Nanobody design against a Lutibacter nucleoid-associated protein

The site on this Lutibacter nucleoid-associated protein posed a problem of mixed chemistry. Leucine, methionine and alanine side chains from its helices and C-terminal loop formed a broad nonpolar surface, with charged residues close by. A binder had to cover the nonpolar parts while accommodating those charges. All structures and effects on binding described here are computed predictions, and none was measured.

Target sequence, possibly one domain of the protein: MFGDLSEMMTKLKEAQVKIEETKKRLDTVLIDDEAGNGNIKVTVTANGIIKNISISENLKDREEIEDYLIIALNKSLQKASEIRENELAQAAKNGMPNIPGLDLLD

Starting nanobody: QVQLVESGGGSVQPGGSLRLSCVVSGYTISIPIMGWFRQVPGKGLEWVSGIILRSGTTYYADSVKGRFTISQDNAKNTVYLQMNSLKPEDTAMYYCAAFAFDRSIWEISEYWGKGTQVTVSS

Predicted structure:
């Protein structure tokens, strides 16, 4: 039974810590992707930070390079966004106090 | 931004009653928990009462149970604290607080009003 708001505040602060820990861990989660039959490769973090771009010497046309970069980055950033969303939602769900009638995730 | 504005404080004799109001504005995120806290000069914040807005479930500190009633009016975005049988020990600055989860930044947020003074004396 949750009868003391002081305990609720303590549990909410603990949940915030777990969410912040997950945000930090996601900086180490890497997503690799490619375009142009592997001639463009990118690496991003789950927090959406671009870590690496590799462009094959086989690609010389500027517009082709630009087009493939857009494809690879958008694809990798979409995956990163999905991972980030799922991990943070799970951290929030697992860290939040279980109080009758309370749903902080909605 | 969420803003909380308290009102209804004042001076009253022991045994009297006051009703505090907390108007919530800027409500763009879910605010599931609201409550009242109080502070006597030279002491820390003391929790008084809380309410879970979706269920209407209420909670009270032992020192006010049976004398105070927290309630809500969702149509007015207002939370009330009805304070009956007031004692000199209830003299304090009363603060309204809200605790919400801001999903856009994945943060648990606290919002506080500026407070309203309640003085119980002869």
């Amino acid at each position: 039974m949750f009868g003391d708001l002081s305990e609720m505040m303590t549990k909410l602060k603990e949940a915030q810590v777990k969410i912040e820990e997950t945000k930090k861990r996601l900086d180490t989660v890497l997503i690799d992707d490619e375009a142009g039959n592997g001639n463009i490769k990118v690496t991003v973090t789950a927090n959406g930070i671009i870590k690496n771009i590799s462009i094959s010497e086989n690609l010389k046309d500027r517009e082709e390079i630009e087009d493939y970069l857009i494809i690879a980055l958008n694809k990798s950033l979409q995956k990163a966004s999905e991972i980030r969303e799922n991990e943070l939602a799970q951290a929030a769900k697992n860290g939040m106090p279980n109080i009758p009638g309370l749903d902080l995730l909605d | 931004q969420v803003q909380l504005v308290e009102s209804g404080g004042g001076s009253v004799q022991p045994g009297g009653s006051l009703r505090l109001s907390c108007v919530v504005s800027g409500y763009t995120i879910s605010i599931p928990i609201m409550g009242w806290f109080r502070q006597v000069p030279g002491k820390g914040l003391e929790w008084v009462s809380g309410i879970i807005l979706r269920s209407g479930t209420t909670y009270y500190a032992d020192s006010v149970k049976g004398r105070f009633t927290i309630s809500q009016d969702n149509a007015k975005n207002t939370v009330y604290l009805q304070m009956n049988s007031l004692k000199p020990e209830d003299t304090a600055m009363y603060y309204c607080a809200a605790f919400a989860f801001d999903r856009s930044i994945w943060e648990i947020s606290e919002y506080w009003g500026k407070g309203t003074q309640v003085t119980v004396s002869s």

Residues are numbered sequentially along each chain, without an antibody numbering scheme. At the start, the nanobody's framework and CDR1 touched the target's N-terminal helix, CDR1 and CDR2 touched its C-terminal loop, and CDR3 reached across the helices. Every mutation was in the nanobody, and each mutant was compared with the parent, meaning the best design up to that point.

F101R, in CDR3, was expected to reduce affinity sharply. The phenylalanine had lain against target I19, M96, L104 and L105, and with arginine the complex could not be placed reliably. These nonpolar neighbors presumably offered little compensation for burying a charge.

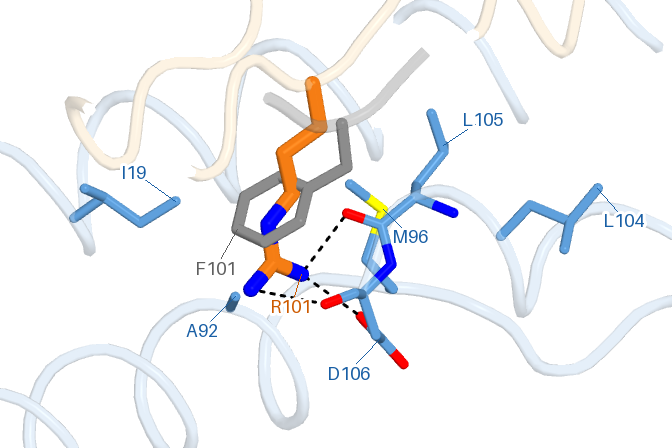
F101R near target I19, M96, L104 and L105, with the old side chain gray, the new one orange and target residues blue. In every panel, a dashed line is a polar contact in that particular model; the description keeps to bonds found in a majority of the models.

I52L/F101R also ranked far lower, with no dependable binding mode. In CDR2, I52 had rested on target I99, G101 and L102. Since F101R alone had done similar damage, this mutant said little about leucine at 52.

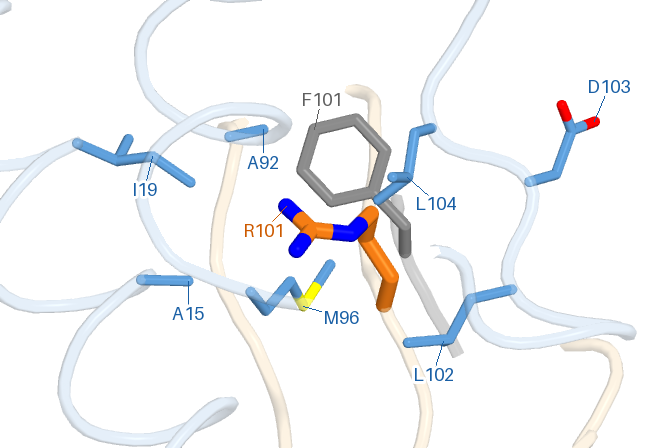
F101R in the double mutant, near target I19, M96, L102 and L104.

With F101W, predicted affinity increased. Tryptophan kept the packing on target I19 and L104, gave up M96 and L105, and added a hydrogen bond to the L104 backbone. The indole probably suited this spot because it combines a broad nonpolar face with an NH donor. Elsewhere, binder W106 reached target L105, binder W112 reached target M9, and binder E107 was no longer near the like charge of target E20. This mutant became the parent.

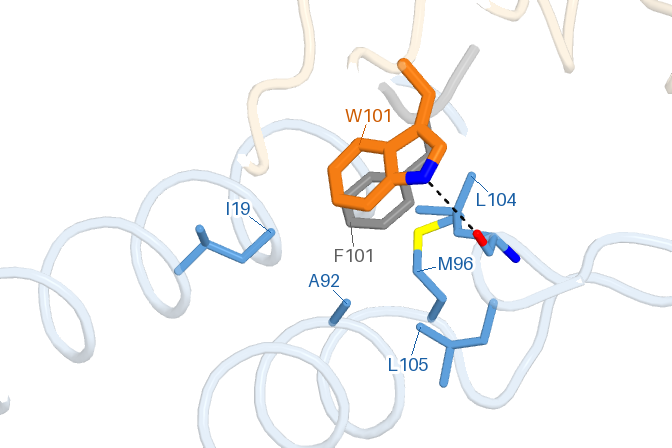
F101W with target I19, A92, M96, L104 and L105.

The predicted effect of R103F/W106L, both in CDR3, was strongly negative. Binder R103 had formed a salt bridge with target E85, while W106 had covered target E85, L88, A89, A92 and L105 and hydrogen-bonded through its backbone to K23. The mutant had no convincing docked structure. Losing the charge pair, the large ring or both could have been responsible.

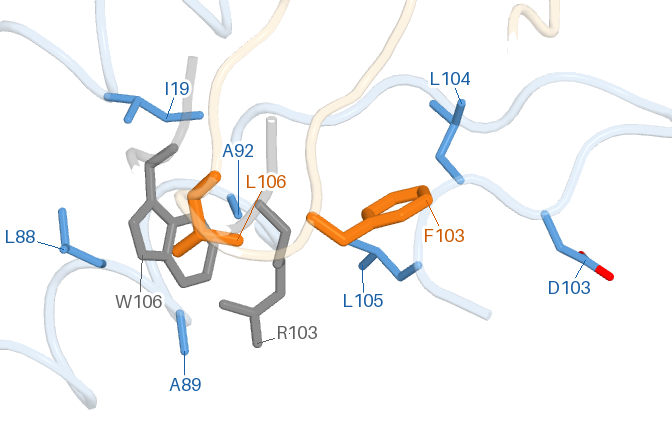
R103F/W106L near target I19, L88, A89, A92 and L105.

R54N/Y59Q, in CDR2, ranked lower. Neutral asparagine gave up the arginine's salt bridge to target D106 and only grazed target G101 and L102. Glutamine exchanged the tyrosine's packing on target M8 for contacts with D4 and L5, including a hydrogen bond to the L5 backbone. CDR1 also lost contacts with the target loop. The new hydrogen bond apparently did not repay these losses, though the two mutations could not be judged separately.

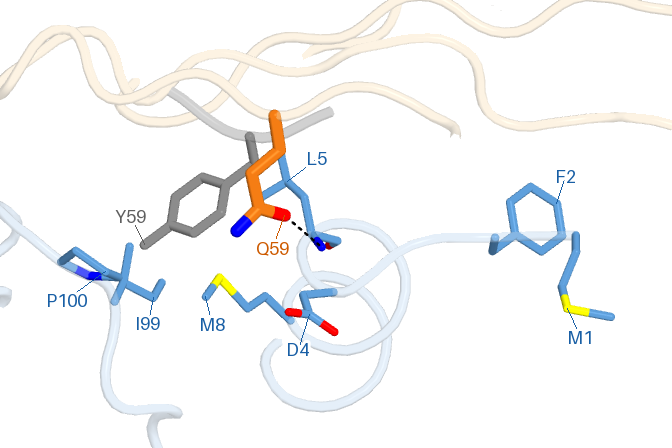
Y59Q with target F2, D4, L5 and M8.

F99L/E110Q left predicted affinity about the same. In CDR3, residue 99 moved its contact from target M9 to L12, while Q110 settled against M9, which the glutamate had only brushed. Binder F37 and W112 lost M9. Packing seemed to have been redistributed without net gain, and the F101W parent was kept.

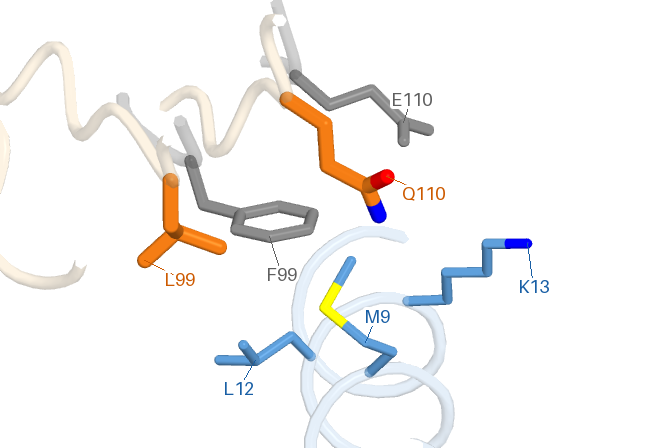
F99L/E110Q with target M9, L12 and K13.

For I33L, in CDR1, the predicted effect was neutral. Isoleucine had touched target M8 and L102, whereas leucine touched L5 and M9. One set of nonpolar partners presumably substituted for another.

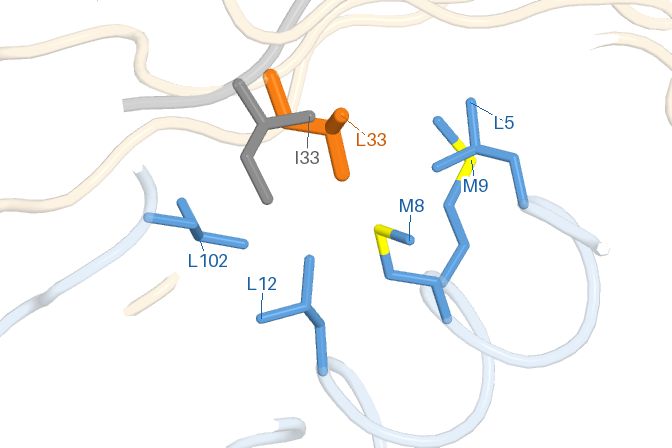
I33L with target L5, M8, M9, L12 and L102.

Predicted affinity decreased steeply with T57W/W101V. In CDR2, the new tryptophan packed on target P100, which threonine had scarcely reached. Valine at 101 kept its contact with target L104 but lost I19 and the hydrogen bond, and new contacts from binder R103 and W106 did not make up the difference. Valine was plausibly too short to span the site, although T57W may have contributed.

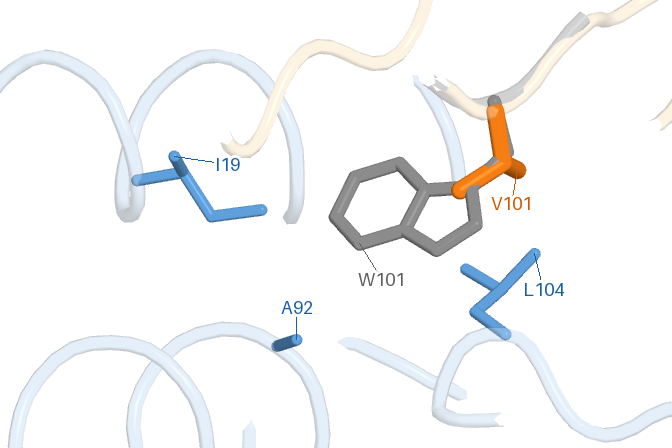
W101V with target I19, A92 and L104.

I52K was expected to reduce affinity. Isoleucine had packed on target G101 and L102, but lysine made only glancing contact with G101 and D103. The nanobody shifted, with binder F99 taking over target L102 and L104 from P32. This stretch of loop appeared to prefer a nonpolar partner, despite the nearby aspartate.

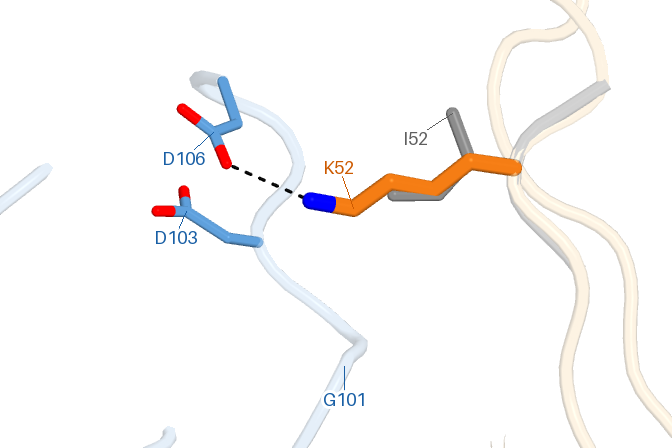
I52K near target G101, D103 and D106, with the old binder laid onto the new pose.

W106M/E107L ranked far lower, and its position on the target was uncertain. Binder E107 had made only slight contact with target Q16, so the likelier cause was replacing the broad ring of W106 with a narrow, flexible chain. The pair did not isolate that effect.

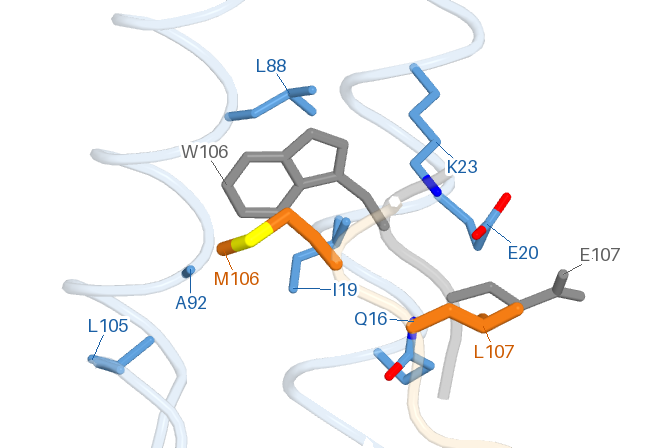
W106M/E107L near target Q16, K23, L88, A92 and L105.

I33V had a negative predicted effect. Valine touched target L5 in place of M8 and L102, and binder P32, W106 and W112 each lost a contact, although R54 and W101 made new ones. Given that leucine was tolerated, the shorter side chain may have filled the space less well.

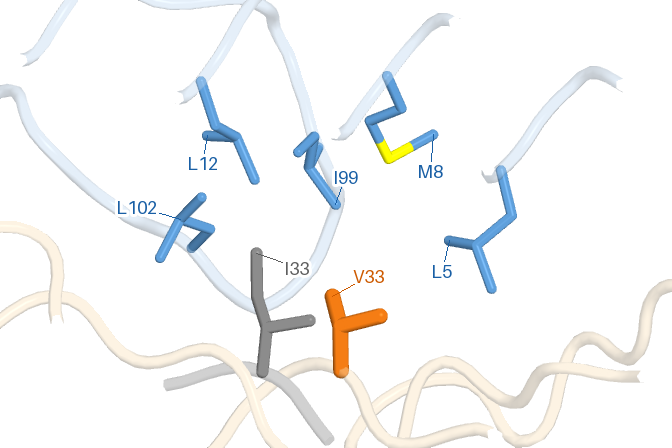
I33V with target L5, M8, L12 and L102.

I105R, in CDR3, ranked level with the parent. Both residues hydrogen-bonded to target K23 through their backbone, which probably explains why such a different side chain was tolerated. Nearby, target L104 exchanged binder P32 for I108 as a partner.

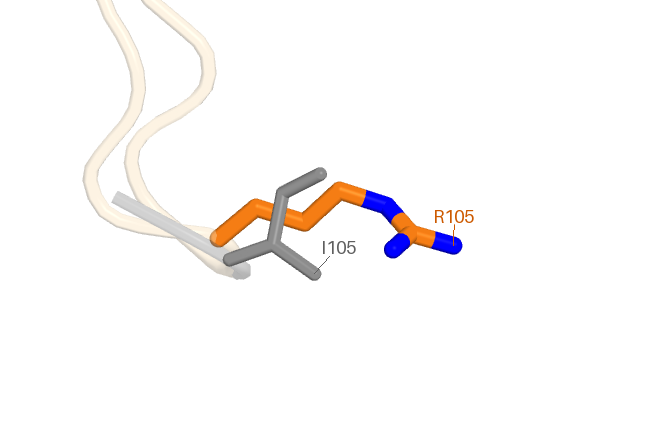
I105R, with no target residue close enough to be drawn.

Predicted affinity was also essentially unchanged by I33M. Methionine lost the packing on target M8 and L102 and only skimmed L12. The contacts did not explain why this was tolerated when valine was not, though side-chain size may have mattered. The parent still carried only F101W.

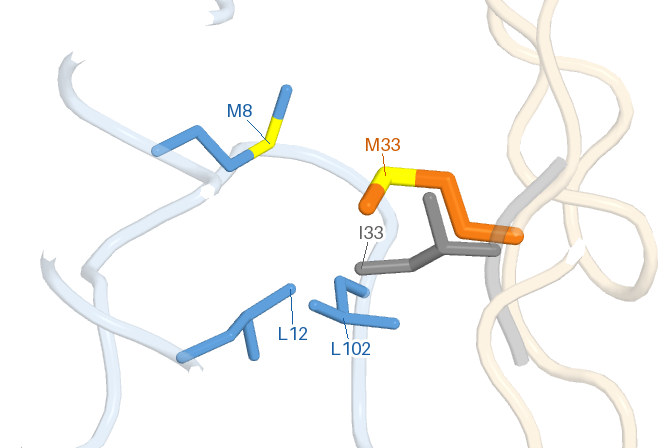
I33M with target M8, L12 and L102.

F99N/E107R was expected to enhance affinity. Asparagine kept the contact with target M9 and added L12, while binder F37 gained target S6, and binder A97 and E110 packed on M9. Against this, R107 lay near the like charge of target K23, and binder W106 lost target L105. A smaller residue at 99 may have let its neighbors approach the helix, but F99L/E110Q had brought no gain, and the contacts did not reveal which mutation helped. Both were carried forward.

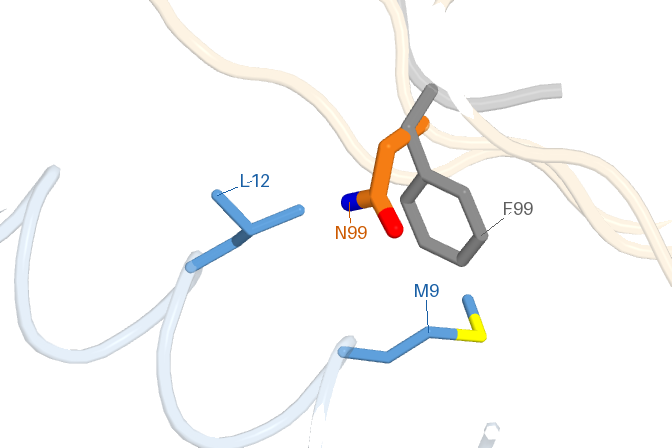
F99N with target M9 and L12.

P32L/A98G ranked higher than this new parent. In CDR1, proline had touched target L102 and L104, whereas leucine bridged L12 on the helix and L104 on the loop. Residue 98, in CDR3, remained at the fringe of target M9. Binder I33 gained target L12, and binder W106 regained target L105. The longer nonpolar reach of leucine was a plausible cause, but glycine could also have relaxed CDR3. Both mutations joined the parent.

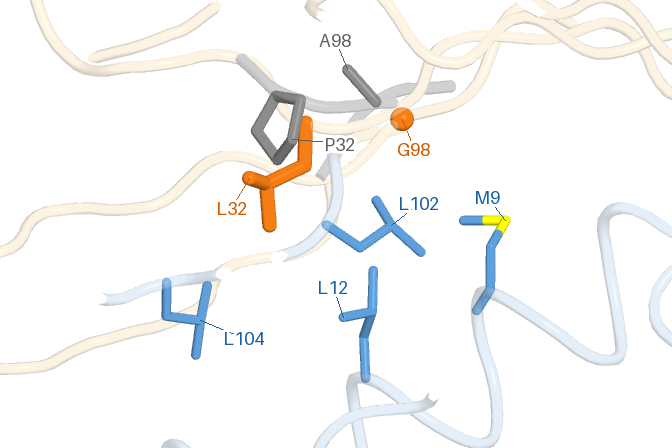
P32L/A98G with target M9, L12, L102 and L104.

With I52E/W106R, predicted affinity decreased greatly, and no trustworthy complex emerged. Binder I52 had been packed against target M8, G101 and L102, and W106 against the patch around target L88, A89 and A92. Each mutation put a charge on a largely nonpolar surface, so either could have been costly.

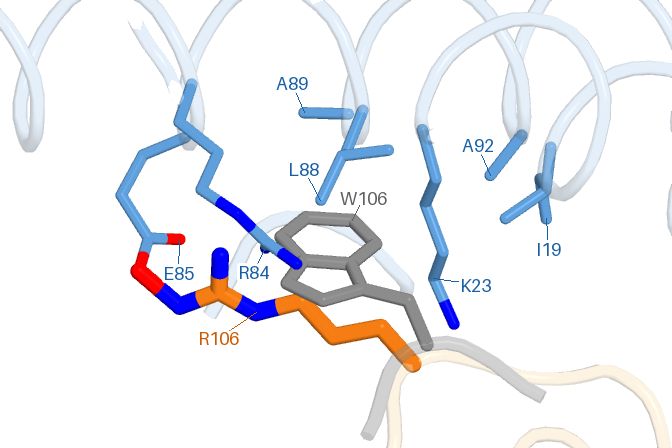
W106R near target K23, R84, E85, L88, A89 and A92.

The predicted effect of G50S/I52V, in CDR2, was negative. Glycine had lightly touched target L5, and serine held no consistent contact. Valine retained target G101 and L102 but no longer reached M8. Shortening residue 52 may have loosened the packing, though serine could have shared the blame.

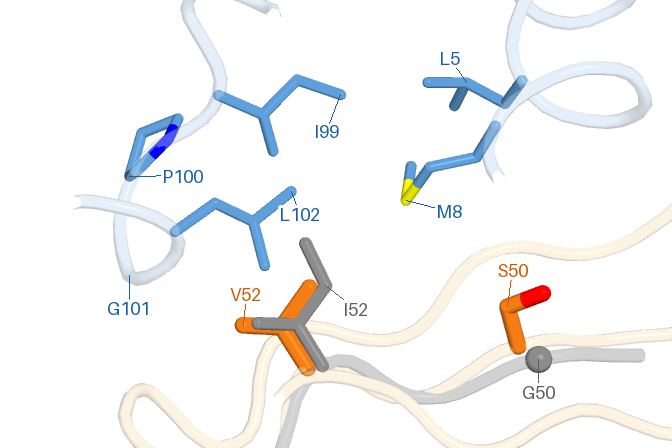
G50S/I52V with target L5, M8, G101 and L102.

W106D was expected to reduce affinity severely. Aspartate kept the backbone hydrogen bond to target K23 and the contact with L88, and formed a salt bridge with R84. However, it lost the packing on target E85, A89, A92 and L105. The hydrogen bond from binder W101 and the salt bridge from binder R103 also disappeared. This single mutation suggested that a new charge pair could not replace the ring's coverage, consistent with the other substitutions at 106.

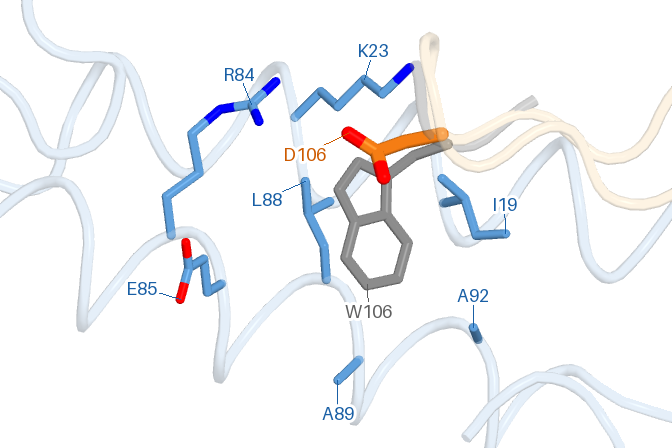
W106D with target K23, R84, E85, L88, A89 and A92.

The best design overall carried P32L/A98G/F99N/F101W/E107R. It ranked far higher than the starting nanobody, and its interface was predicted with confidence.

Final nanobody: QVQLVESGGGSVQPGGSLRLSCVVSGYTISILIMGWFRQVPGKGLEWVSGIILRSGTTYYADSVKGRFTISQDNAKNTVYLQMNSLKPEDTAMYYCAGNAWDRSIWRISEYWGKGTQVTVSS

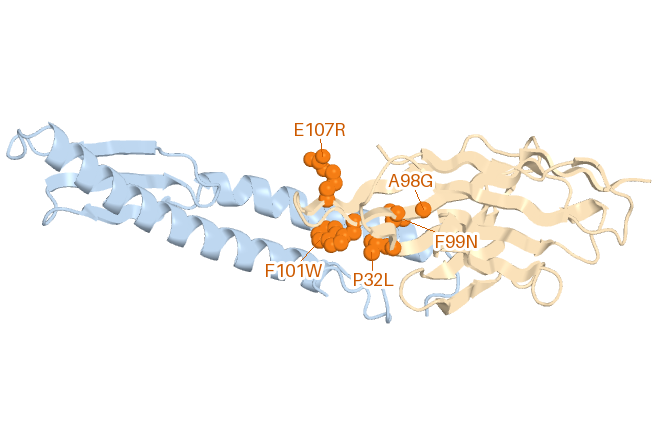
The final complex, with the target pale blue, the binder pale orange and the side chains that differ from the start as orange spheres.

For this target, the predictions favored two large aromatic side chains in CDR3: W101, packing on target I19 and L104 and hydrogen-bonding to the loop backbone, and W106, covering the patch around target L88, A89 and A92. They also favored isoleucine at binder 52 against target M8, G101 and L102, and a nonpolar residue larger than valine at binder 33. Binder L32, bridging target L12 and L104, was favored together with G98, as was N99 together with R107. Binder 105 contributed through its backbone and tolerated arginine.

The best model also retained framework F37 and W47 on target L5, binder I108 on target L12 and A15, and the salt bridge from binder R103 to target E85, although none was tested alone. The predictions argued against charged side chains at binder 52, 101 and 106, against shrinking the main nonpolar contacts, and against trading broad packing for an isolated hydrogen bond or salt bridge.